Client: A tryptophan on a helix, beside a strand bearing aspartates, marks this site on a nucleotidyltransferase domain-containing protein from Anaerolineae.

The target is: MAKTAAQVTDEEMAVYRTTAQRREEQERQEQIQRRQRALSLAQQAARLLRTDFQAKQVILFGSLARGDFFHRRSDIDLVVTGVKSQDFWRAWSALDKLGGEFEIDLVDIETASPSLHLVLEQEGIEL

My starting nanobody is: DVQLQASGGGSVQAGGSLRLSCVASQNIRNIRLMGWYRQVPGSQRERVALIPNNYTMYAGSVEGRFTISRDNAKNSIYLQMNNLKPEDSAVYYCRASYDQSYWGQGTQVTVSS

The two are predicted to dock like this:
Amino acid sequence: MAKTAAQVTDEEMAVYRTTAQRREEQERQEQIQRRQRALSLAQQAARLLRTDFQAKQVILFGSLARGDFFHRRSDIDLVVTGVKSQDFWRAWSALDKLGGEFEIDLVDIETASPSLHLVLEQEGIEL
Amino acid sequence: DVQLQASGGGSVQAGGSLRLSCVASQNIRNIRLMGWYRQVPGSQRERVALIPNNYTMYAGSVEGRFTISRDNAKNSIYLQMNNLKPEDSAVYYCRASYDQSYWGQGTQVTVSS
Repeated sequence: MAKTAAQVTDEEMAVYRTTAQRREEQERQEQIQRRQRALSLAQQAARLLRTDFQAKQVILFGSLARGDFFHRRSDIDLVVTGVKSQDFWRAWSALDKLGGEFEIDLVDIETASPSLHLVLEQEGIEL
Repeated sequence: DVQLQASGGGSVQAGGSLRLSCVASQNIRNIRLMGWYRQVPGSQRERVALIPNNYTMYAGSVEGRFTISRDNAKNSIYLQMNNLKPEDSAVYYCRASYDQSYWGQGTQVTVSS
């Protein structure tokens, strides 16, 4: 019944591989659920911006829009049109009060860089 | 990953000034959003000042008293805080965001009456 050192090592390596596979699957499932929560929060943000701040369009961009792996540190990135400039900071603060595990970054279309305009054309999703 | 090192906090009397510094581990020209946030224990962290590209934005409570600036050559942003009030007391954090958020460790600002 005594195992050789090679047999013990092989069994230990098999446990390592199974453990790594389980962790990878858990991380993938957590990412999917995290992404779903982020999309739900983004939709809530869009409704608030339209209802309370007269936004005409709310456009999602960034990793959430592209469908990339959604990390714990990933932001929800939104561009808004139609919000008065004097209301912009207050609008952003209201999104913070929605709470949640994600930072919401809000961009006024009028201050968006040329490179961001290209990003919106390529990957933007109107909410 | 971007690492951020914040410094410059301290204790001052109301009406005083402080200058906060935040040094990034990487070139900040490509970072879409940088800025300063603050948090009082038990409260949600709030935005204080942002400098996306060359545009500056401020919370109403600090506008006219605080100035955010950046020096791309030193990979740094700064917050000049003038006419400080007791309600400005908080831990101040710098943040950088390209696609993910990166936060500095914070620096305490205490303003006594």

Consultant: Every structure and outcome here comes from computational prediction, and none from an assay. Numbering runs sequentially along each chain, without an antibody scheme. Each candidate is compared with the parent, the best design up to that point.

Client: What happens with R32L in CDR1 and R95K in CDR3?

Consultant: Predicted affinity falls sharply. In the parent, binder Arg32 rests against target Phe61 and forms salt bridges with Asp77 and Asp105, while binder Arg95 pairs with target Asp75 and Asp105. Removing a positive charge from this acidic patch may hurt, but the candidate has no reliable pose to show why.

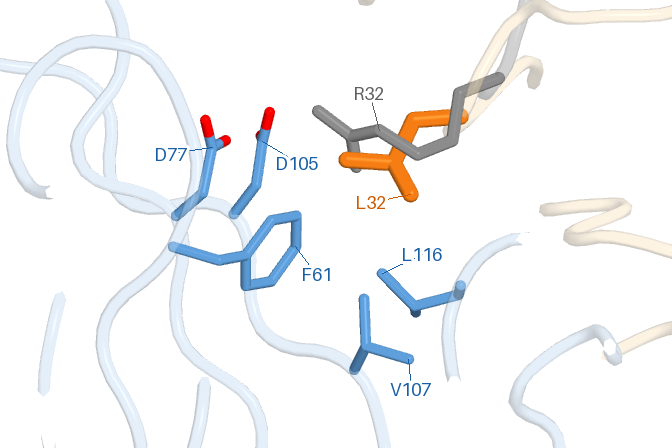
R32L is shown near target Phe61, Asp77 and Asp105, with the old side chain gray, the new one orange and target residues blue. Here and below, any dashes link polar atoms that lie close in one sampled model; the text follows the consensus of the predictions, so the two can differ.

Client: And L33N in CDR1 with S101Y in CDR3?

Consultant: That ranks worse. Binder Leu33 lies against target Asp105, whereas the polar asparagine only grazes it. Tyr101 keeps the backbone pairing with target Arg73 and spreads over nearby residues, but gives up serine's hydrogen bond to Asp75. Binder Arg95 and Ser97 also lose their bonds to target Asp105, which may contribute.

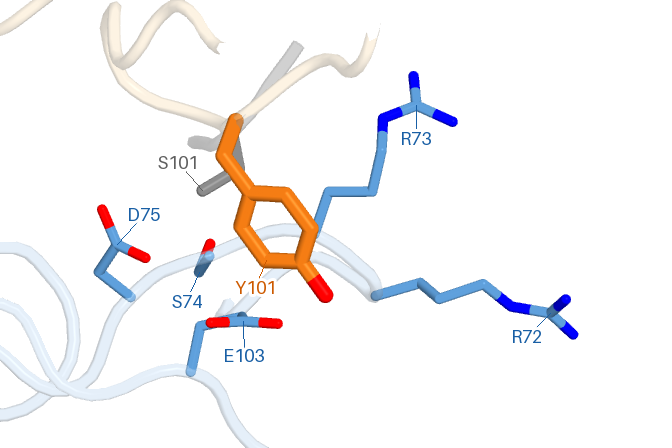
S101Y is shown with target Arg73, Ser74, Asp75 and Glu103.

Client: How about L33R, Y55A, D99R and S101T, spread across the CDRs?

Consultant: Predicted affinity is far lower, and no dependable pose emerges. Alanine removes the CDR2 ring that touches target Thr111. Binder Asp99 pairs with target Arg66 in the parent, so reversing its charge could create repulsion, though the substitutions cannot be judged separately.

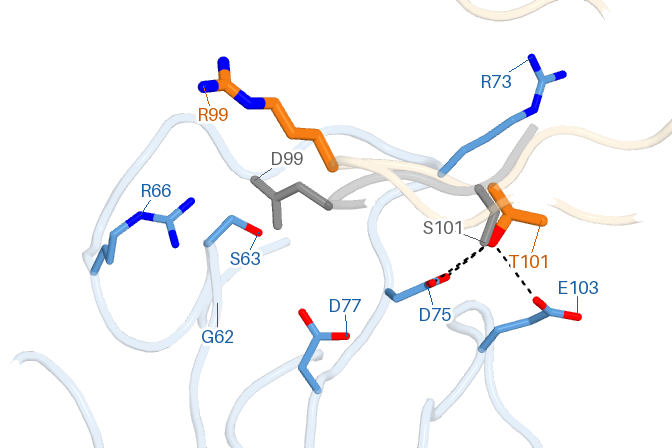
D99R and S101T appear with target Ser63, Arg66, Arg73 and Asp75.

Client: What about D99S and Y102P, both in CDR3?

Consultant: The pair is predicted to be very damaging. Serine cannot keep the salt bridge to target Arg66, and proline removes the ring lying on target Arg73 while constraining the backbone. These are inferences from the parent, since the candidate cannot be placed with confidence.

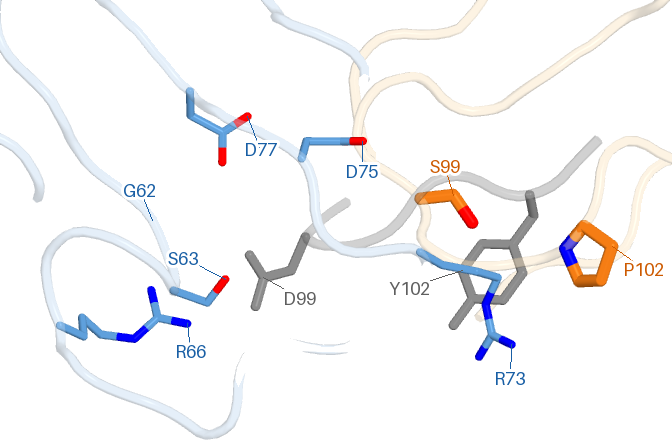
D99S and Y102P are laid onto the parent's pose near target Arg66, Arg73 and Asp75.

Client: Suppose I combine R32Y and L33F in CDR1 with P52Q and Y55R in CDR2?

Consultant: Predicted affinity rises, and this becomes the parent. The pose shifts. Binder Tyr32 gives up arginine's salt bridges and sits against target Phe61 and Leu116, while Phe33 reaches the target's helical tryptophan, Trp92. Where proline has no steady contact, Gln52 touches target Phe88 and Val107 and hydrogen bonds to Thr111 and the backbone of Leu106 and Asp108. Binder Arg55 adds a salt bridge to target Asp108.

Rings on hydrophobic surface and an amide along the strand plausibly outweigh the losses, which include binder Asp1's salt bridge to target Arg73. No substitution can take the credit alone.

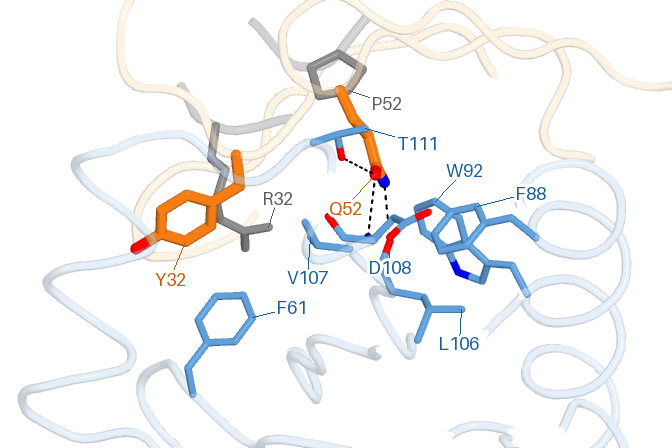
R32Y and P52Q are shown with target Phe61, Phe88, Leu106, Asp108 and Thr111.

Client: What do N30D in CDR1 and R95K in CDR3 do?

Consultant: They rank better, and both carry forward. Binder residue 30 only brushes the target near Ser115, before and after. Lys95 keeps the salt bridges to target Asp75 and Asp105 but drops Glu103, and binder Ser101 gains a hydrogen bond to Asp105. These small changes do not clearly explain the gain, but R95K, also in the first candidate, is evidently acceptable here.

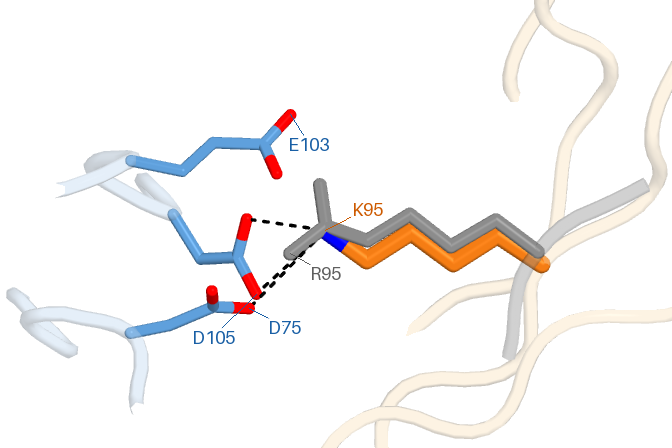
R95K is shown among target Asp75, Glu103 and Asp105.

Client: And F33L in CDR1 with N53S in CDR2?

Consultant: Predicted affinity drops steeply. Binder Phe33 covers target Trp92, Asp105 and Val107, a patch that leucine scarcely reaches. Ser53 touches target Thr111 as asparagine does, so the missing ring is the likelier cause.

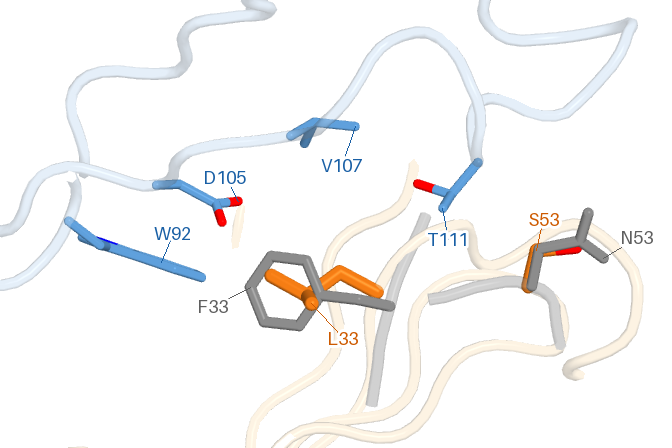
F33L and N53S appear with target Trp92, Asp105, Val107 and Thr111.

Client: How do Q52N and A59M in CDR2 fare?

Consultant: They are expected to hurt. Asn52 still hydrogen bonds to target Thr111, but loses Phe88, Val107 and the backbone of Leu106 and Asp108. The same amide on a side chain one carbon shorter apparently cannot reach the strand. Met59 simply keeps alanine's contact with target Trp89.

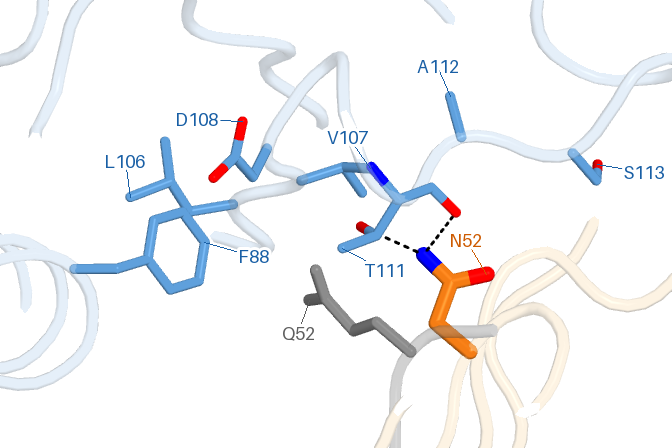
Q52N is shown with target Phe88, Leu106, Val107, Asp108 and Thr111.

Client: What about Y32W, F33P, A59R and S97L, across the CDRs?

Consultant: This candidate ranks far worse. Binder Trp32 leaves target Phe61 and Leu116 for Ala112 and Ser113, and Pro33 retains only target Val107. Arg59 stays on target Trp89, and Leu97 picks up target Phe61. Binder Gln52, though unchanged, loses its bonds to the strand backbone, suggesting that disturbing CDR1 also unsettles CDR2.

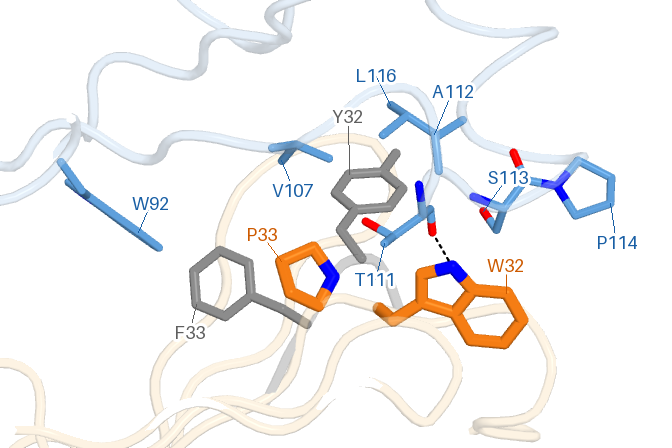
Y32W and F33P are shown with target Trp92, Val107, Ala112, Ser113 and Leu116.

Client: And L50G in CDR2 with S97Q in CDR3?

Consultant: Predicted affinity is lower. Binder Leu50 nestles against target Trp89 and Trp92, and glycine has no side chain to fill that space. Gln97 makes fuller contact with target Asp105 than serine, but binder Phe33 loses that residue and binder Ala59 loses target Trp89. Either substitution could be responsible.

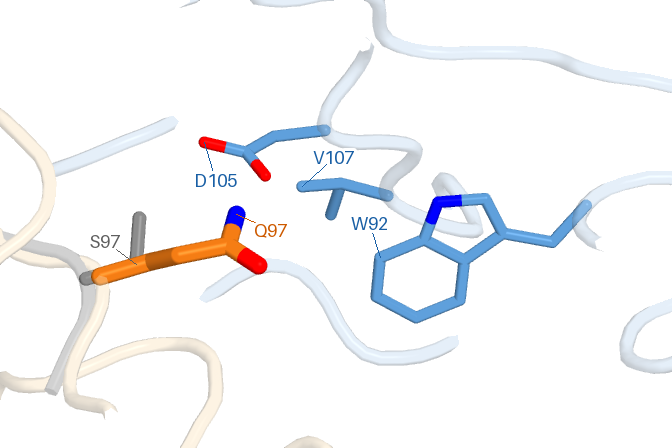
S97Q appears with target Trp92, Asp105 and Val107.

Client: What comes of Y58L in CDR2 and D99T in CDR3?

Consultant: They are predicted to be tolerated, with no real change, so the parent stays. Binder residue 58 only skims target Trp89 either way. In this parent Asp99 hardly reaches target Arg66, so threonine, with no steady contact, probably has little to lose. A residue's role can change as the rest of the design does.

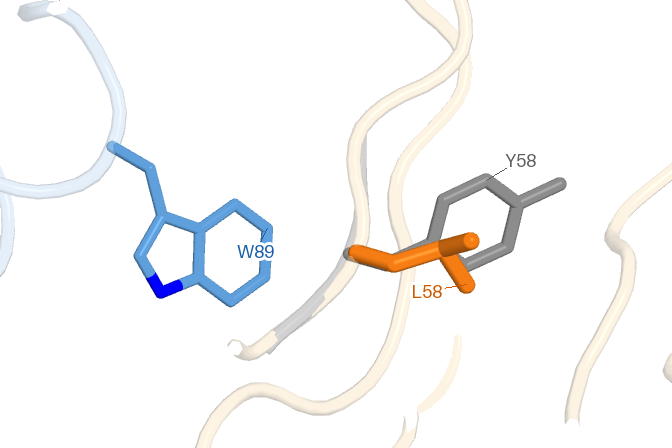
Y58L is shown beside target Trp89.

Client: How about Y32L in CDR1 with Q52L in CDR2?

Consultant: Predicted affinity falls a long way, and the pose shifts. Leu32 keeps target Phe61 but trades Leu116 for Val107. Leu52 holds only target Val107, and its side chain cannot make glutamine's hydrogen bonds. Binder Arg55 also loses its salt bridge to target Asp108. Hydrophobic contact seems a poor replacement for this polar network.

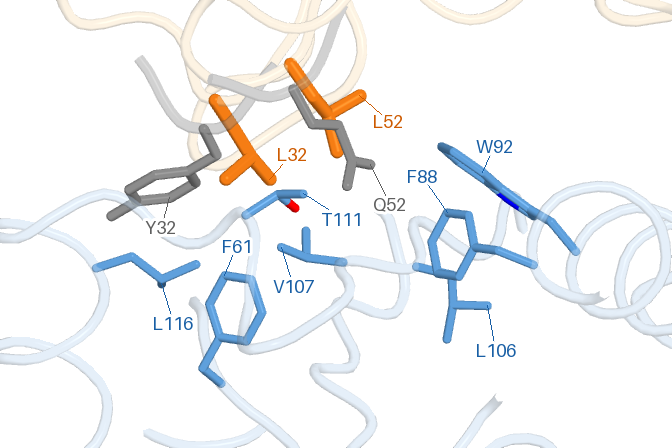
Q52L and Y32L appear with target Phe61, Phe88, Val107, Thr111 and Leu116.

Client: And I31F in CDR1 with N53G in CDR2?

Consultant: The pair is predicted to be advantageous and joins the parent. Binder residue 31 has no steady target contact in either form, and Gly53 touches target Thr111 less than asparagine does. The contacts do not explain the gain; an effect on loop shape is only a guess.

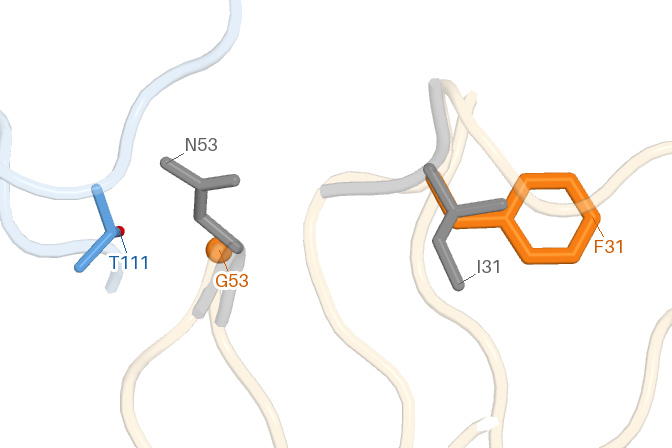
N53G and I31F are shown with target Thr111.

Client: What about L50D and M57Q in CDR2?

Consultant: Predicted affinity is about the same, and neither is kept. Asp50 holds target Trp92 but loses Trp89. Gln57 preserves methionine's contacts with target Phe88 and Trp89 and adds a hydrogen bond to the Trp89 backbone. The effects may offset each other, so position 50 need not always be hydrophobic.

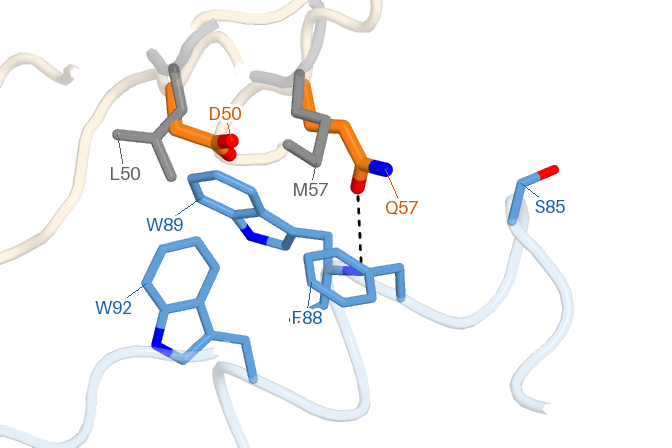
M57Q and L50D appear with target Ser85, Phe88, Trp89 and Trp92.

Client: Suppose I make Y58R in CDR2 and K95R in CDR3?

Consultant: That ranks level with the parent, which stays. Binder residue 58 remains at the fringe of target Trp89. In this background, lysine and arginine at 95 both pair with target Asp75, Glu103 and Asp105, suggesting that the charge matters more than which residue supplies it.

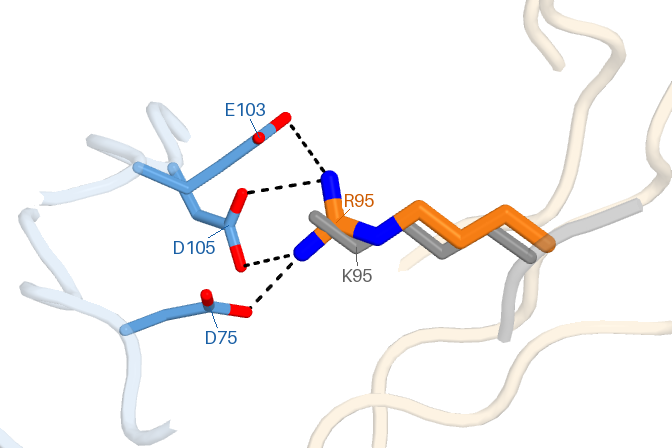
K95R is shown among target Asp75, Glu103 and Asp105.

Client: How do F33K in CDR1 and R55L in CDR2 fare?

Consultant: They are expected to hurt badly. Lys33 still touches target Trp92 and gains a salt bridge to Asp105 and a hydrogen bond to the Leu106 backbone, but loses Val107. Leu55 gives up arginine's hold on target Asp108 and Thr111. Binder Gln52 also loses its bonds to the strand backbone, and the new polar contacts apparently cannot compensate.

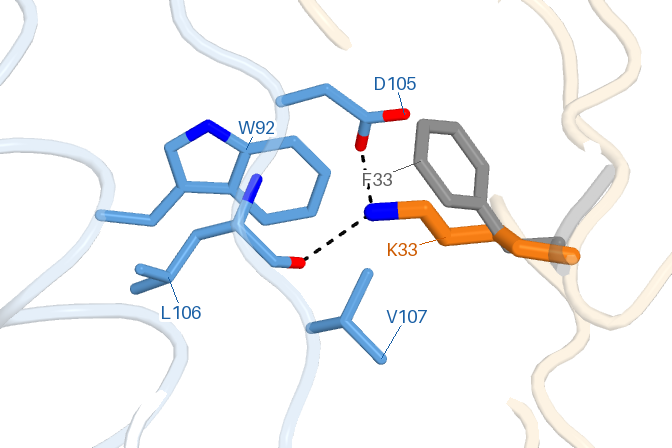
F33K is shown with target Trp92, Asp105, Leu106 and Val107.

Client: And Y58H in CDR2 with D99E in CDR3?

Consultant: Predicted affinity holds steady, and the parent is unchanged. Old and new side chains alike only graze the target, position 58 at Trp89 and position 99 at Arg66, which probably explains the indifference.

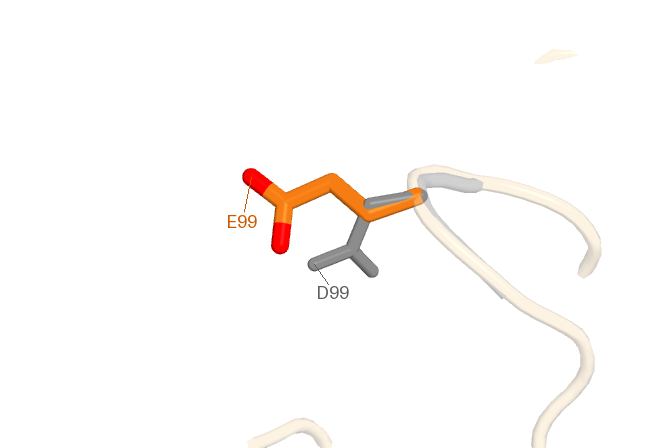
D99E is shown with no target residue close enough to draw.

Client: What about F33K in CDR1 with Y58W in CDR2?

Consultant: Predicted affinity is much lower, even with binder Arg55 present. Lys33 again bonds to target Asp105 and the Leu106 backbone, while binder Gln52 loses its own bond to Leu106, perhaps through competition. Trp58 remains marginal, although binder Ala59 loses target Trp89. Since position 58 accepts other substitutions, F33K is the likelier cause.

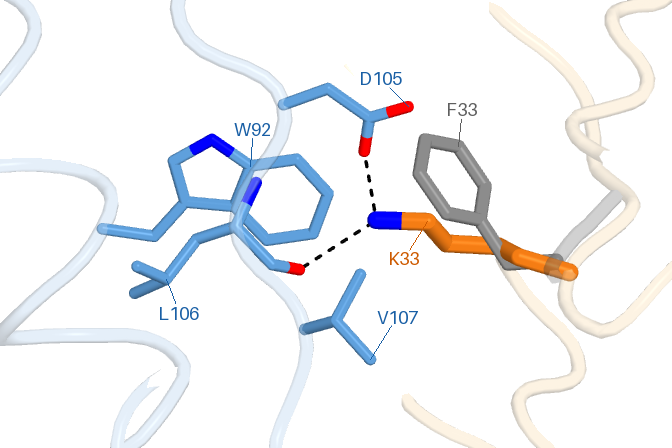
F33K appears beside target Trp92, Asp105, Leu106 and Val107.

Client: Which design ranks best overall?

Consultant: The one carrying N30D, I31F, R32Y, L33F, P52Q, N53G, Y55R and R95K. It ranks far better than the start, and its interface is predicted with confidence.

Its sequence is: DVQLQASGGGSVQAGGSLRLSCVASQNIRDFYFMGWYRQVPGSQRERVALIQGNRTMYAGSVEGRFTISRDNAKNSIYLQMNNLKPEDSAVYYCKASYDQSYWGQGTQVTVSS

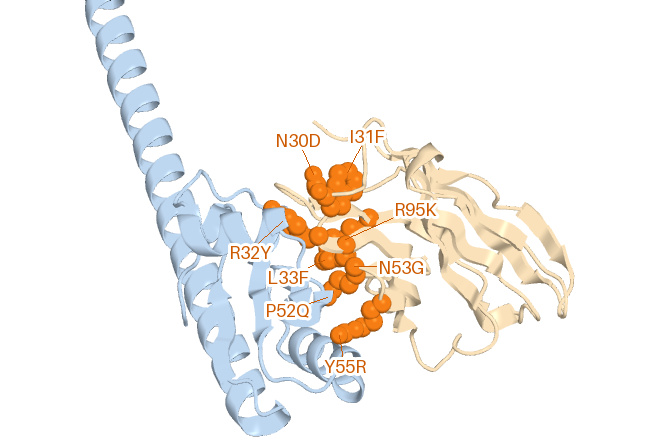
The final complex has the target in pale blue, the binder in pale orange and side chains that differ from the start as orange spheres.

Client: So what does this target want from a binder?

Consultant: The predictions favor phenylalanine at binder position 33, against target Trp92 and Val107, and tyrosine at 32, against target Phe61 and Leu116. They favor glutamine at 52, long and polar enough to bond to the target backbone at Leu106 and Asp108. Positive charges suit the acidic surface, with arginine at 55 for target Asp108 and lysine or arginine at 95 for target Asp75, Glu103 and Asp105, where binder Ser101 adds hydrogen bonds. Binder Arg47, Leu50, Met57 and Ala59 cover the target's aromatic helix, while position 58, and 99 in the later pose, allow variety.

Because the substitutions come in groups, each preference is an inference. With that caution, the predictions argue against glycine at 50, a shorter or nonpolar side chain at 52, and giving up the ring at 33, even for a salt bridge.